# A nanobody on the strand and helices of a RelE/ParE toxin

The surface covered by this nanobody combined an acidic strand near the target's N-terminus with neighbouring helices, where hydrophobic side chains lay among charged ones. The target was a cyanobacterial RelE/ParE family toxin from a type II toxin-antitoxin system. All structures and effects described here came from computation, and none was measured.

Target sequence: MNYELEIKAEALADLEGLTQVVRDRIATKINWLAENFEYITPQPLTGNLTFLYKLRVGDYRVLYSFSTEKKIITVHQIGHRRDIYRA

Starting nanobody, numbered sequentially rather than by an antibody scheme: QVQLVESGGGLVQPRGSLRLSCAASGFTISNYQVSWYRQAPGKEREMVSTIYTRSGRTNYSDSVKGRFTISRDNAKNTVYLHMNSLKPEDTAVYYCNAFPLFTGPWGQGTQVTVSS

Here is the predicted structure of the unmutated complex.
């Protein structure tokens, strides 16, 4: 059973600031995450953020949380790896 | 080819009602998160309402809670925004989008004008 995706308004706004090619690559990888999440070991965000996880897409990071009970992945933020932890 | 088309806008009196449509062709709309946005002249585009895929759960911005209702008709492959108790500040071009299929350019939108 695939996970349902939720993408927060902030993350949608982050996507608008990227080129179409990069947006499409990120959206494809997010969809892949939701389809395959039962077989994936989530990577926690390094440092201080205990309930966020990261998905790498080239130089970009997708910050997400999930619920195994509800089968939902929530995307909170998308950004370049150098910038993602400062906003 | 895949397409989302907004329609149903128009000129309406204050406290009036309108129903906007977000019609999908080339894909099944219920498989995607559909959000309505609006943009008034000189303002940033803002999210208005969202309907999620599997659960059908809905979300609303504070400015429209209690007045607007988002719904989905799978047989017509369409998401609706039912707008009641309209105010002049609801005047904007309204857009819909379907994540993750549409991440890029906004469609034409549909104009809603609430006369004072």

In the starting model, the nanobody's CDR2 loop faced the target's strand at Glu4 and Glu6, while CDR3 lay across the helices. Each mutant was built on the best design so far and compared with it.

## The two ends of the interface

Leucine in place of Tyr52, with tyrosine in place of Gly104, was predicted to boost binding greatly. In CDR2, the leucine kept contact with the target's Glu6 and added Glu4. In CDR3, the tyrosine rested against the target's Arg23, which glycine had only grazed, plausibly filling open space. Both swaps were kept.

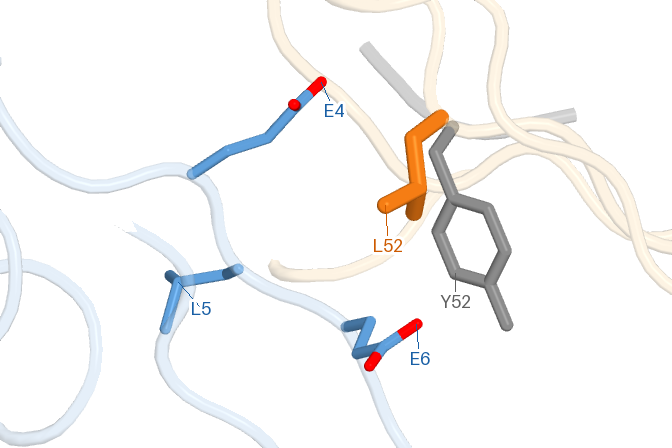
Leucine in place of Tyr52 near the target's Glu4, Leu5 and Glu6, with the old side chain gray, the new one orange and target residues blue. Throughout, dashed lines are the polar contacts of just the one model drawn; the text goes by what most predictions agree on, which may be fewer bonds.

Serine in place of Pro100 and phenylalanine in place of Tyr104 had a positive predicted effect. Serine gave up proline's contact with the target's Leu5, but the nanobody's Leu101 took it over. The phenylalanine reached beyond the target's Arg23 to Leu12, Leu15 and Glu16, perhaps settling among the leucines more easily without a hydroxyl. This became the best design so far.

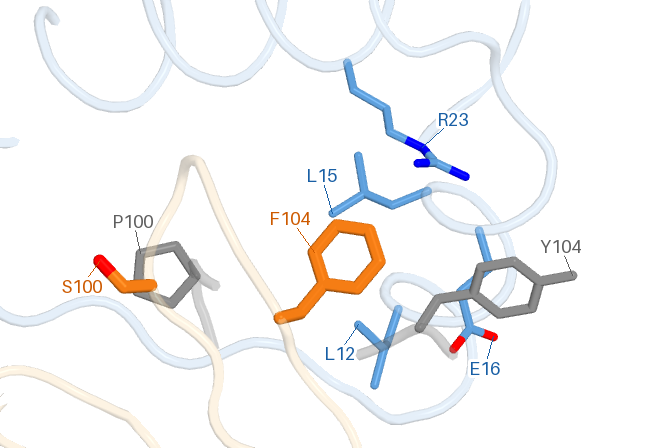
Phenylalanine in place of Tyr104 and serine in place of Pro100, with target Leu12, Leu15, Glu16 and Arg23, the old binder overlaid on the new pose.

## The hydrophobic patch and the acidic strand

Aspartate in place of Thr53, together with asparagine in place of Leu101, was expected to hurt. The aspartate brought negative charge close to the target's Glu4. Asparagine hydrogen-bonded to the target's Asn31 but lost leucine's contacts with Leu5, Ala27 and Ile30, and the nanobody shifted. Either repulsion or lost packing could have been responsible.

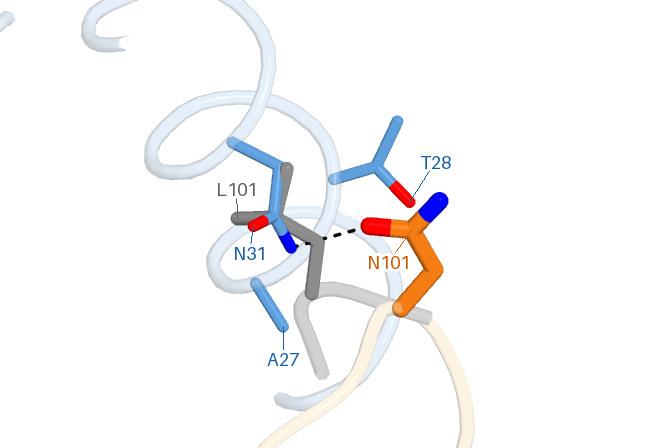
Asparagine in place of Leu101 near target Ala27, Thr28 and Asn31, the old binder overlaid on the new pose.

With serine in place of both Arg54 and Leu101, binding was predicted to diminish sharply. Arginine had hydrogen-bonded to the target's backbone at Asn2 and Tyr3 and leaned on Glu4. Both serines merely brushed the target, apparently too short to replace the old contacts, and the pose moved.

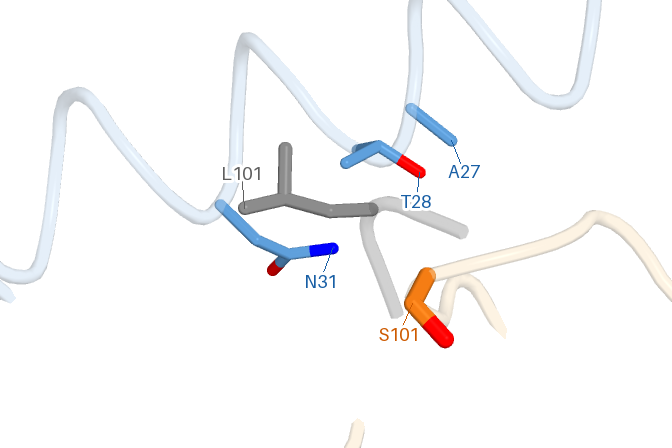
Serine in place of Leu101 near target Ala27, Thr28 and Asn31, the old binder overlaid on the new pose.

Glutamate in place of Leu52, tyrosine in place of Arg57, asparagine in place of Phe99 and serine in place of Leu101 had a strongly negative predicted effect. No reliable complex emerged. Phe99 had covered the target's Ile7 and Leu15, so hydrophobic packing was probably sacrificed, while the glutamate risked repulsion from the acidic strand.

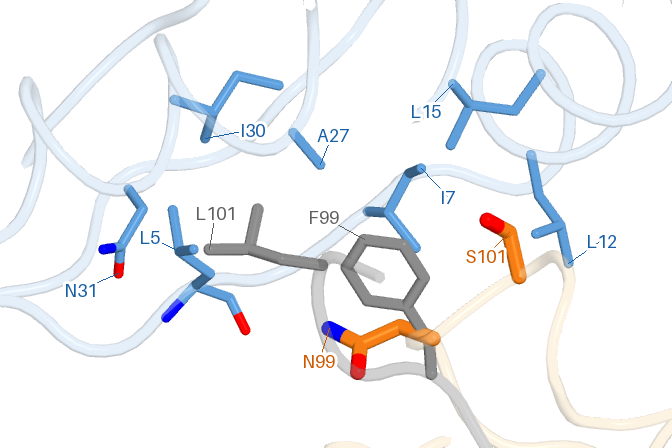
Serine in place of Leu101 and asparagine in place of Phe99, overlaid on the earlier pose near target Leu5, Ile7, Leu15 and Ile30.

A mutant with lysine in place of Arg54, leucine in place of Asn97, asparagine in place of Phe99 and arginine in place of Phe102 was expected to hurt badly. The new arginine formed a salt bridge with the target's Asp24 and hydrogen bonds nearby, and positions 97 and 99 met its Leu12. These gains seemingly could not offset losing Phe99's contacts with the target's Ile7 and Leu15 and Arg54's bonds to the strand, which lysine scarcely reached.

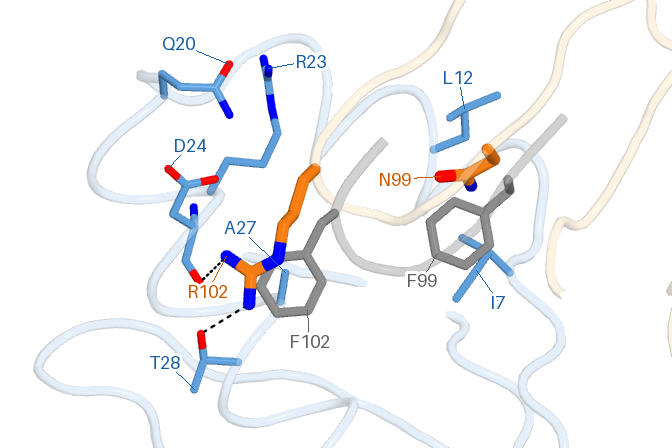
Arginine in place of Phe102 and asparagine in place of Phe99, with target Ile7, Leu12, Asp24 and Thr28.

Binding was predicted to diminish greatly with arginine in place of Leu52, histidine in place of Arg54, lysine in place of Asn59 and tyrosine in place of Phe102. Asn59 had hydrogen-bonded to the target's Glu6. Positive charge might seem suited to this strand, but the model found no convincing arrangement, leaving the cause unresolved.

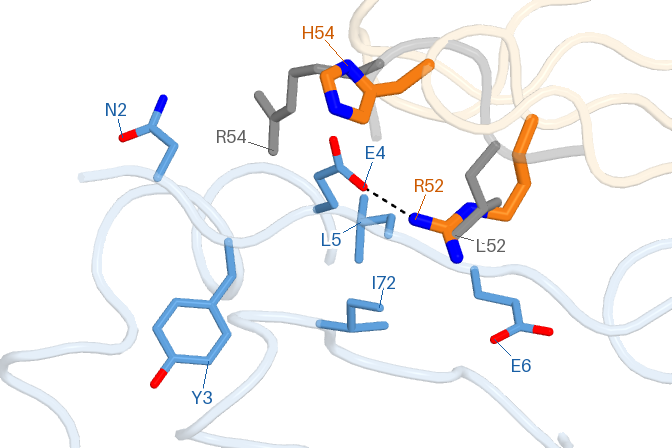
Arginine in place of Leu52 and histidine in place of Arg54 near target Asn2, Tyr3, Glu4 and Glu6.

## Around the target's Glu4

Leucine in place of Ile29, asparagine in place of Ser30, valine in place of Ser55 and serine in place of Thr103 were together expected to help. Only position 55 made steady contact, trading hydrogen bonds with the target's Glu4 for packing against it. The nanobody's Arg54 exchanged its bond to the target's Asn2 for a salt bridge with Glu4, while Met47 and Phe99 gained the target's Ala9 and Leu12, respectively. No swap could be credited alone, and all were carried into the new best design so far.

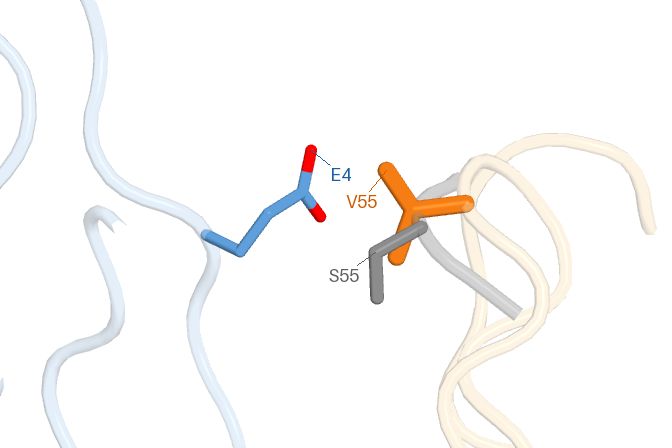
Valine in place of Ser55 beside the target's Glu4.

The predicted effect was strongly negative for tyrosine in place of Gln33, threonine in place of Arg54, isoleucine in place of Val55 and arginine in place of Phe102. No dependable pose remained. The swaps removed the arginine paired with the target's Glu4 and the glutamine bonded to its Ile7 backbone, both plausible losses.

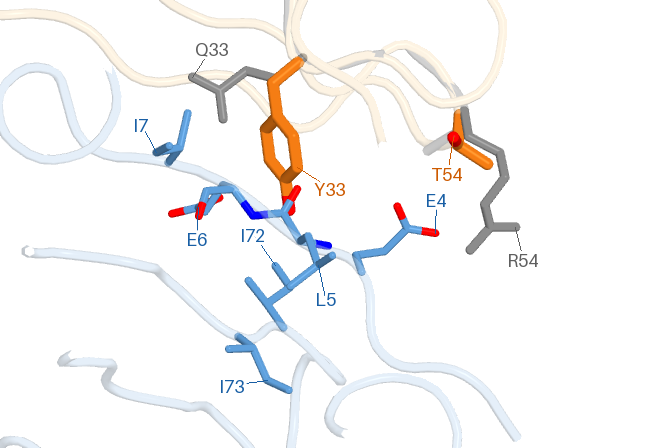
Tyrosine in place of Gln33 and threonine in place of Arg54, overlaid on the earlier pose near target Glu4, Glu6 and Ile7.

## The CDR3 tip and its CDR2 counterpart

Exchanging neighbours, with phenylalanine in place of Leu101 and leucine in place of Phe102, was predicted to diminish binding steeply. The ring at 101 lost the target's Asn31 but reached its Ile7, Leu15 and Val75, while position 102 nearly let go of Ala27. The contacts did not readily explain so large a drop.

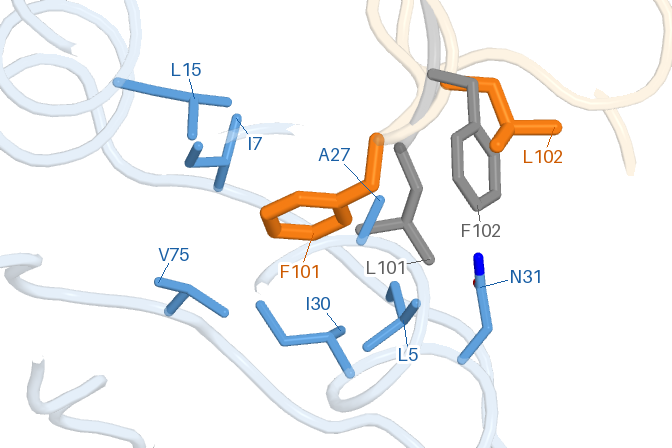
Phenylalanine in place of Leu101 and leucine in place of Phe102, with target Ile7, Leu15, Ala27 and Val75.

Arginine in place of Leu52, glycine in place of Arg54, aspartate in place of Asn59 and tyrosine in place of Phe102 were expected to hurt severely. Arg52 took over the salt bridge to the target's Glu4, and tyrosine preserved the contact with its Ala27. Yet the nanobody's positions 54, 55 and 59 lost touch, suggesting that a relocated salt bridge could not replace the loop's overall fit.

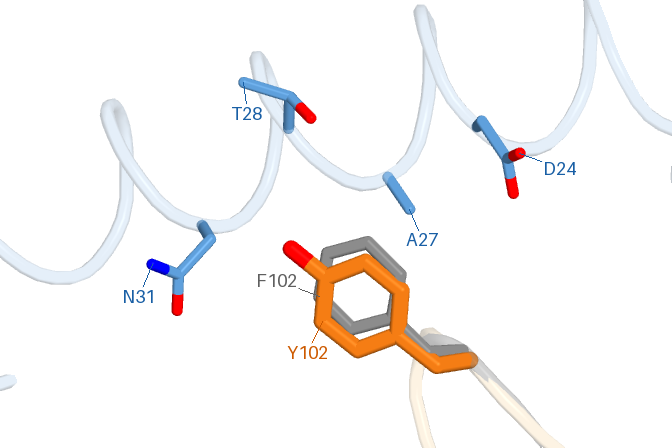
Tyrosine in place of Phe102 near target Asp24, Ala27, Thr28 and Asn31.

Histidine in place of Arg54, leucine in place of Phe99, glycine in place of Leu101 and threonine in place of Phe102 had a large negative predicted effect. The nanobody could not be placed with confidence, perhaps because much of CDR3's hydrophobic bulk disappeared along with the arginine.

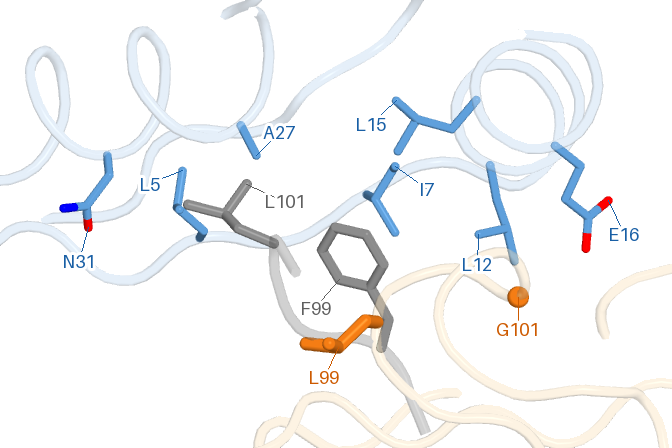
Leucine in place of Phe99 and glycine in place of Leu101, overlaid on the earlier pose near target Leu5, Ile7, Leu12 and Leu15.

Tyrosine in place of Phe99, paired with methionine in place of Leu101, was predicted to diminish binding greatly. These conservative swaps yielded no trustworthy pose. A hydroxyl may have been awkward among the target's Ile7, Leu12 and Leu15, or methionine may have fitted less snugly than leucine.

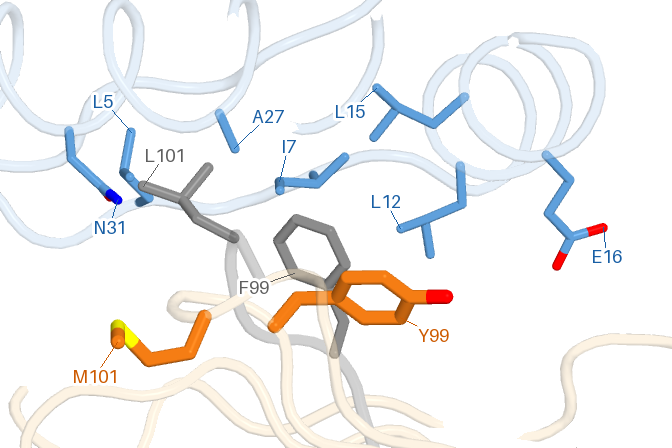
Tyrosine in place of Phe99 and methionine in place of Leu101 near target Leu5, Ile7, Leu12 and Leu15.

## Side-chain shape along strand and helix

The predicted effect was negative with tyrosine in place of Leu52, threonine in place of Val55, isoleucine in place of Thr58 and valine in place of Leu101. Tyrosine still met the target's Glu6, and position 58 stayed out of contact. Threonine lost the target's Glu4 and the shorter valine lost its Asn31, although the nanobody's Phe102 picked that up. Packing on the target's Ala9 and Leu12 also thinned, suggesting a looser fit.

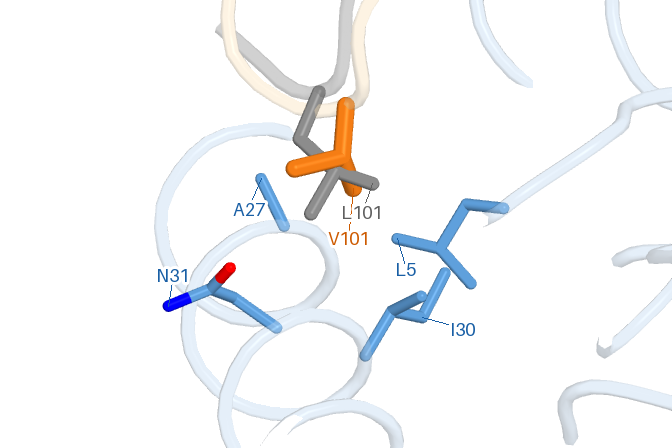
Valine in place of Leu101 near target Leu5, Ala27, Ile30 and Asn31.

Isoleucine in place of Leu52 and valine in place of Leu101 were expected to hurt greatly, and no credible complex was modelled. Both side chains branch closer to the backbone than leucine. Valine had allowed a pose in the previous mutant, so isoleucine or the combination may have been the difficulty.

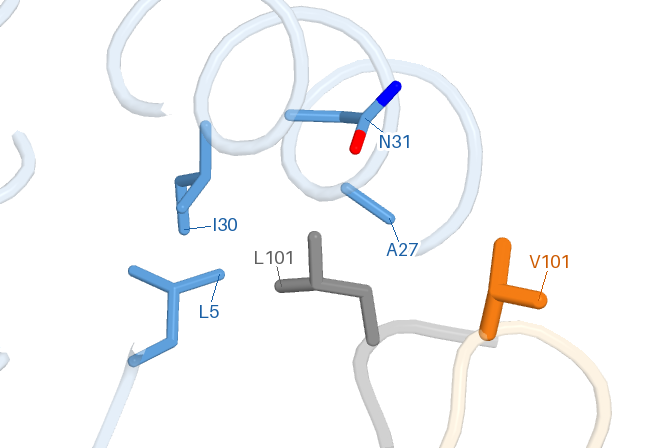
Valine in place of Leu101, overlaid on the earlier pose near target Leu5, Ala27, Ile30 and Asn31.

With tyrosine in place of Arg57, leucine in place of Asn97 and isoleucine in place of both Leu101 and Phe102, binding was predicted to diminish. Tyrosine removed a like-charge approach to the target's Lys70, but also the salt bridge to its Glu6. Leu97 gained the target's Leu12, whereas Ile101 lost Asn31 and Ile102 lost Ala27. The losses apparently outweighed the gains.

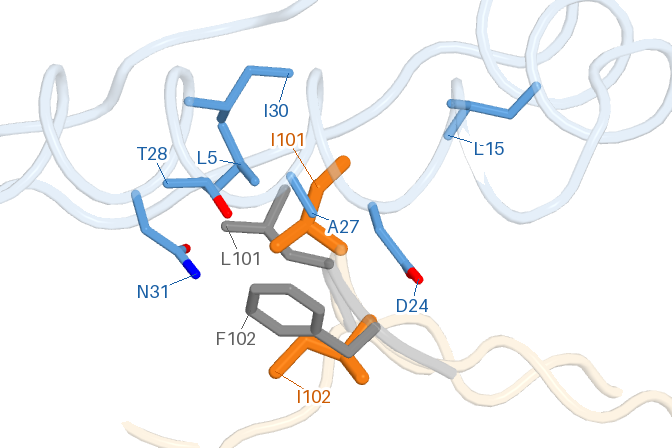
Isoleucine in place of Leu101 and Phe102, with target Leu5, Ala27, Ile30 and Asn31.

Tyrosine in place of Arg54 and glutamine in place of Phe102 were expected to hurt. The uncharged tyrosine only skimmed the target's Glu4, and glutamine did not hold its Ala27, so either lost contact could have mattered.

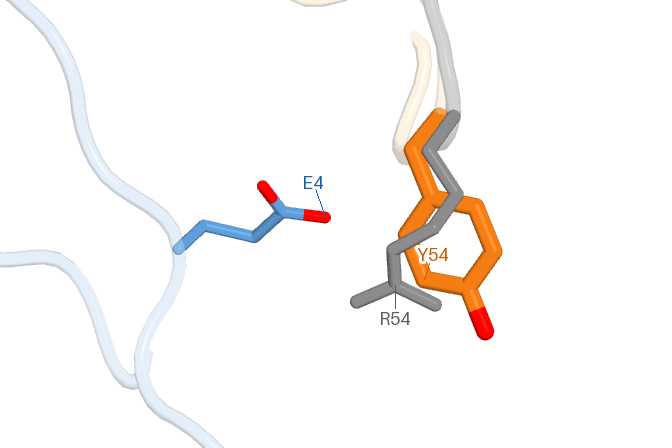
Tyrosine in place of Arg54 beside the target's Glu4.

Leucine in place of Phe99, with glycine in place of Phe102, had a strongly negative predicted effect. Leucine retained the target's Ile7 but not Leu12 or Leu15, and glycine left Ala27 uncovered. The nanobody shifted, gaining backbone hydrogen bonds to the target's Glu4 but losing framework contacts with Ala9, Leu12 and Glu16. The rings had probably helped to seat it.

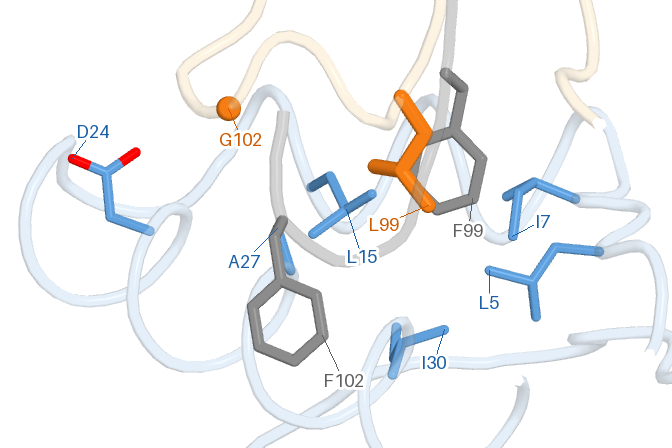
Leucine in place of Phe99 and glycine in place of Phe102, with target Ile7, Leu15 and Ala27, the old binder overlaid on the new pose.

## The interface as a whole

The best design overall carried Leu29, Asn30, Leu52, Val55, Ser100, Ser103 and Phe104. It had a confidently modelled interface and was predicted to bind far better than the starting nanobody.

Final sequence: QVQLVESGGGLVQPRGSLRLSCAASGFTLNNYQVSWYRQAPGKEREMVSTILTRVGRTNYSDSVKGRFTISRDNAKNTVYLHMNSLKPEDTAVYYCNAFSLFSFPWGQGTQVTVSS

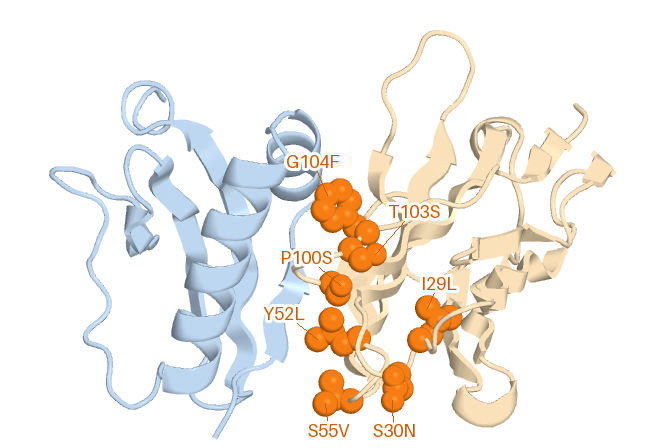
The final complex, with the target pale blue, the nanobody pale orange and side chains that differ from the start as orange spheres.

Since swaps always came in groups, the preferences at single positions remained inferences. Over the helices, the predictions favored hydrophobic side chains of particular shapes: phenylalanine at 99 against the target's Ile7, Leu12 and Leu15, leucine at 101 between its Leu5, Ala27, Ile30 and Asn31, phenylalanine at 102 on its Ala27, and phenylalanine at 104 spanning its Leu12 to Arg23.

Along the strand, they favored arginines at 54 and 57 paired with the target's Glu4 and Glu6, flanked by leucine at 52 and valine at 55, with Gln33 bonding to the target's backbone. The framework's Tyr37, Arg45, Met47 and Trp106 supplied further contacts around the target's Ala9, Leu12 and Glu16.

The predictions argued against bringing acidic residues toward the strand or making the CDR3 anchors smaller or more polar. Every mutant that replaced the nanobody's Arg54, Phe99, Leu101 or Phe102 fared worse, even when the swap was conservative or added contacts.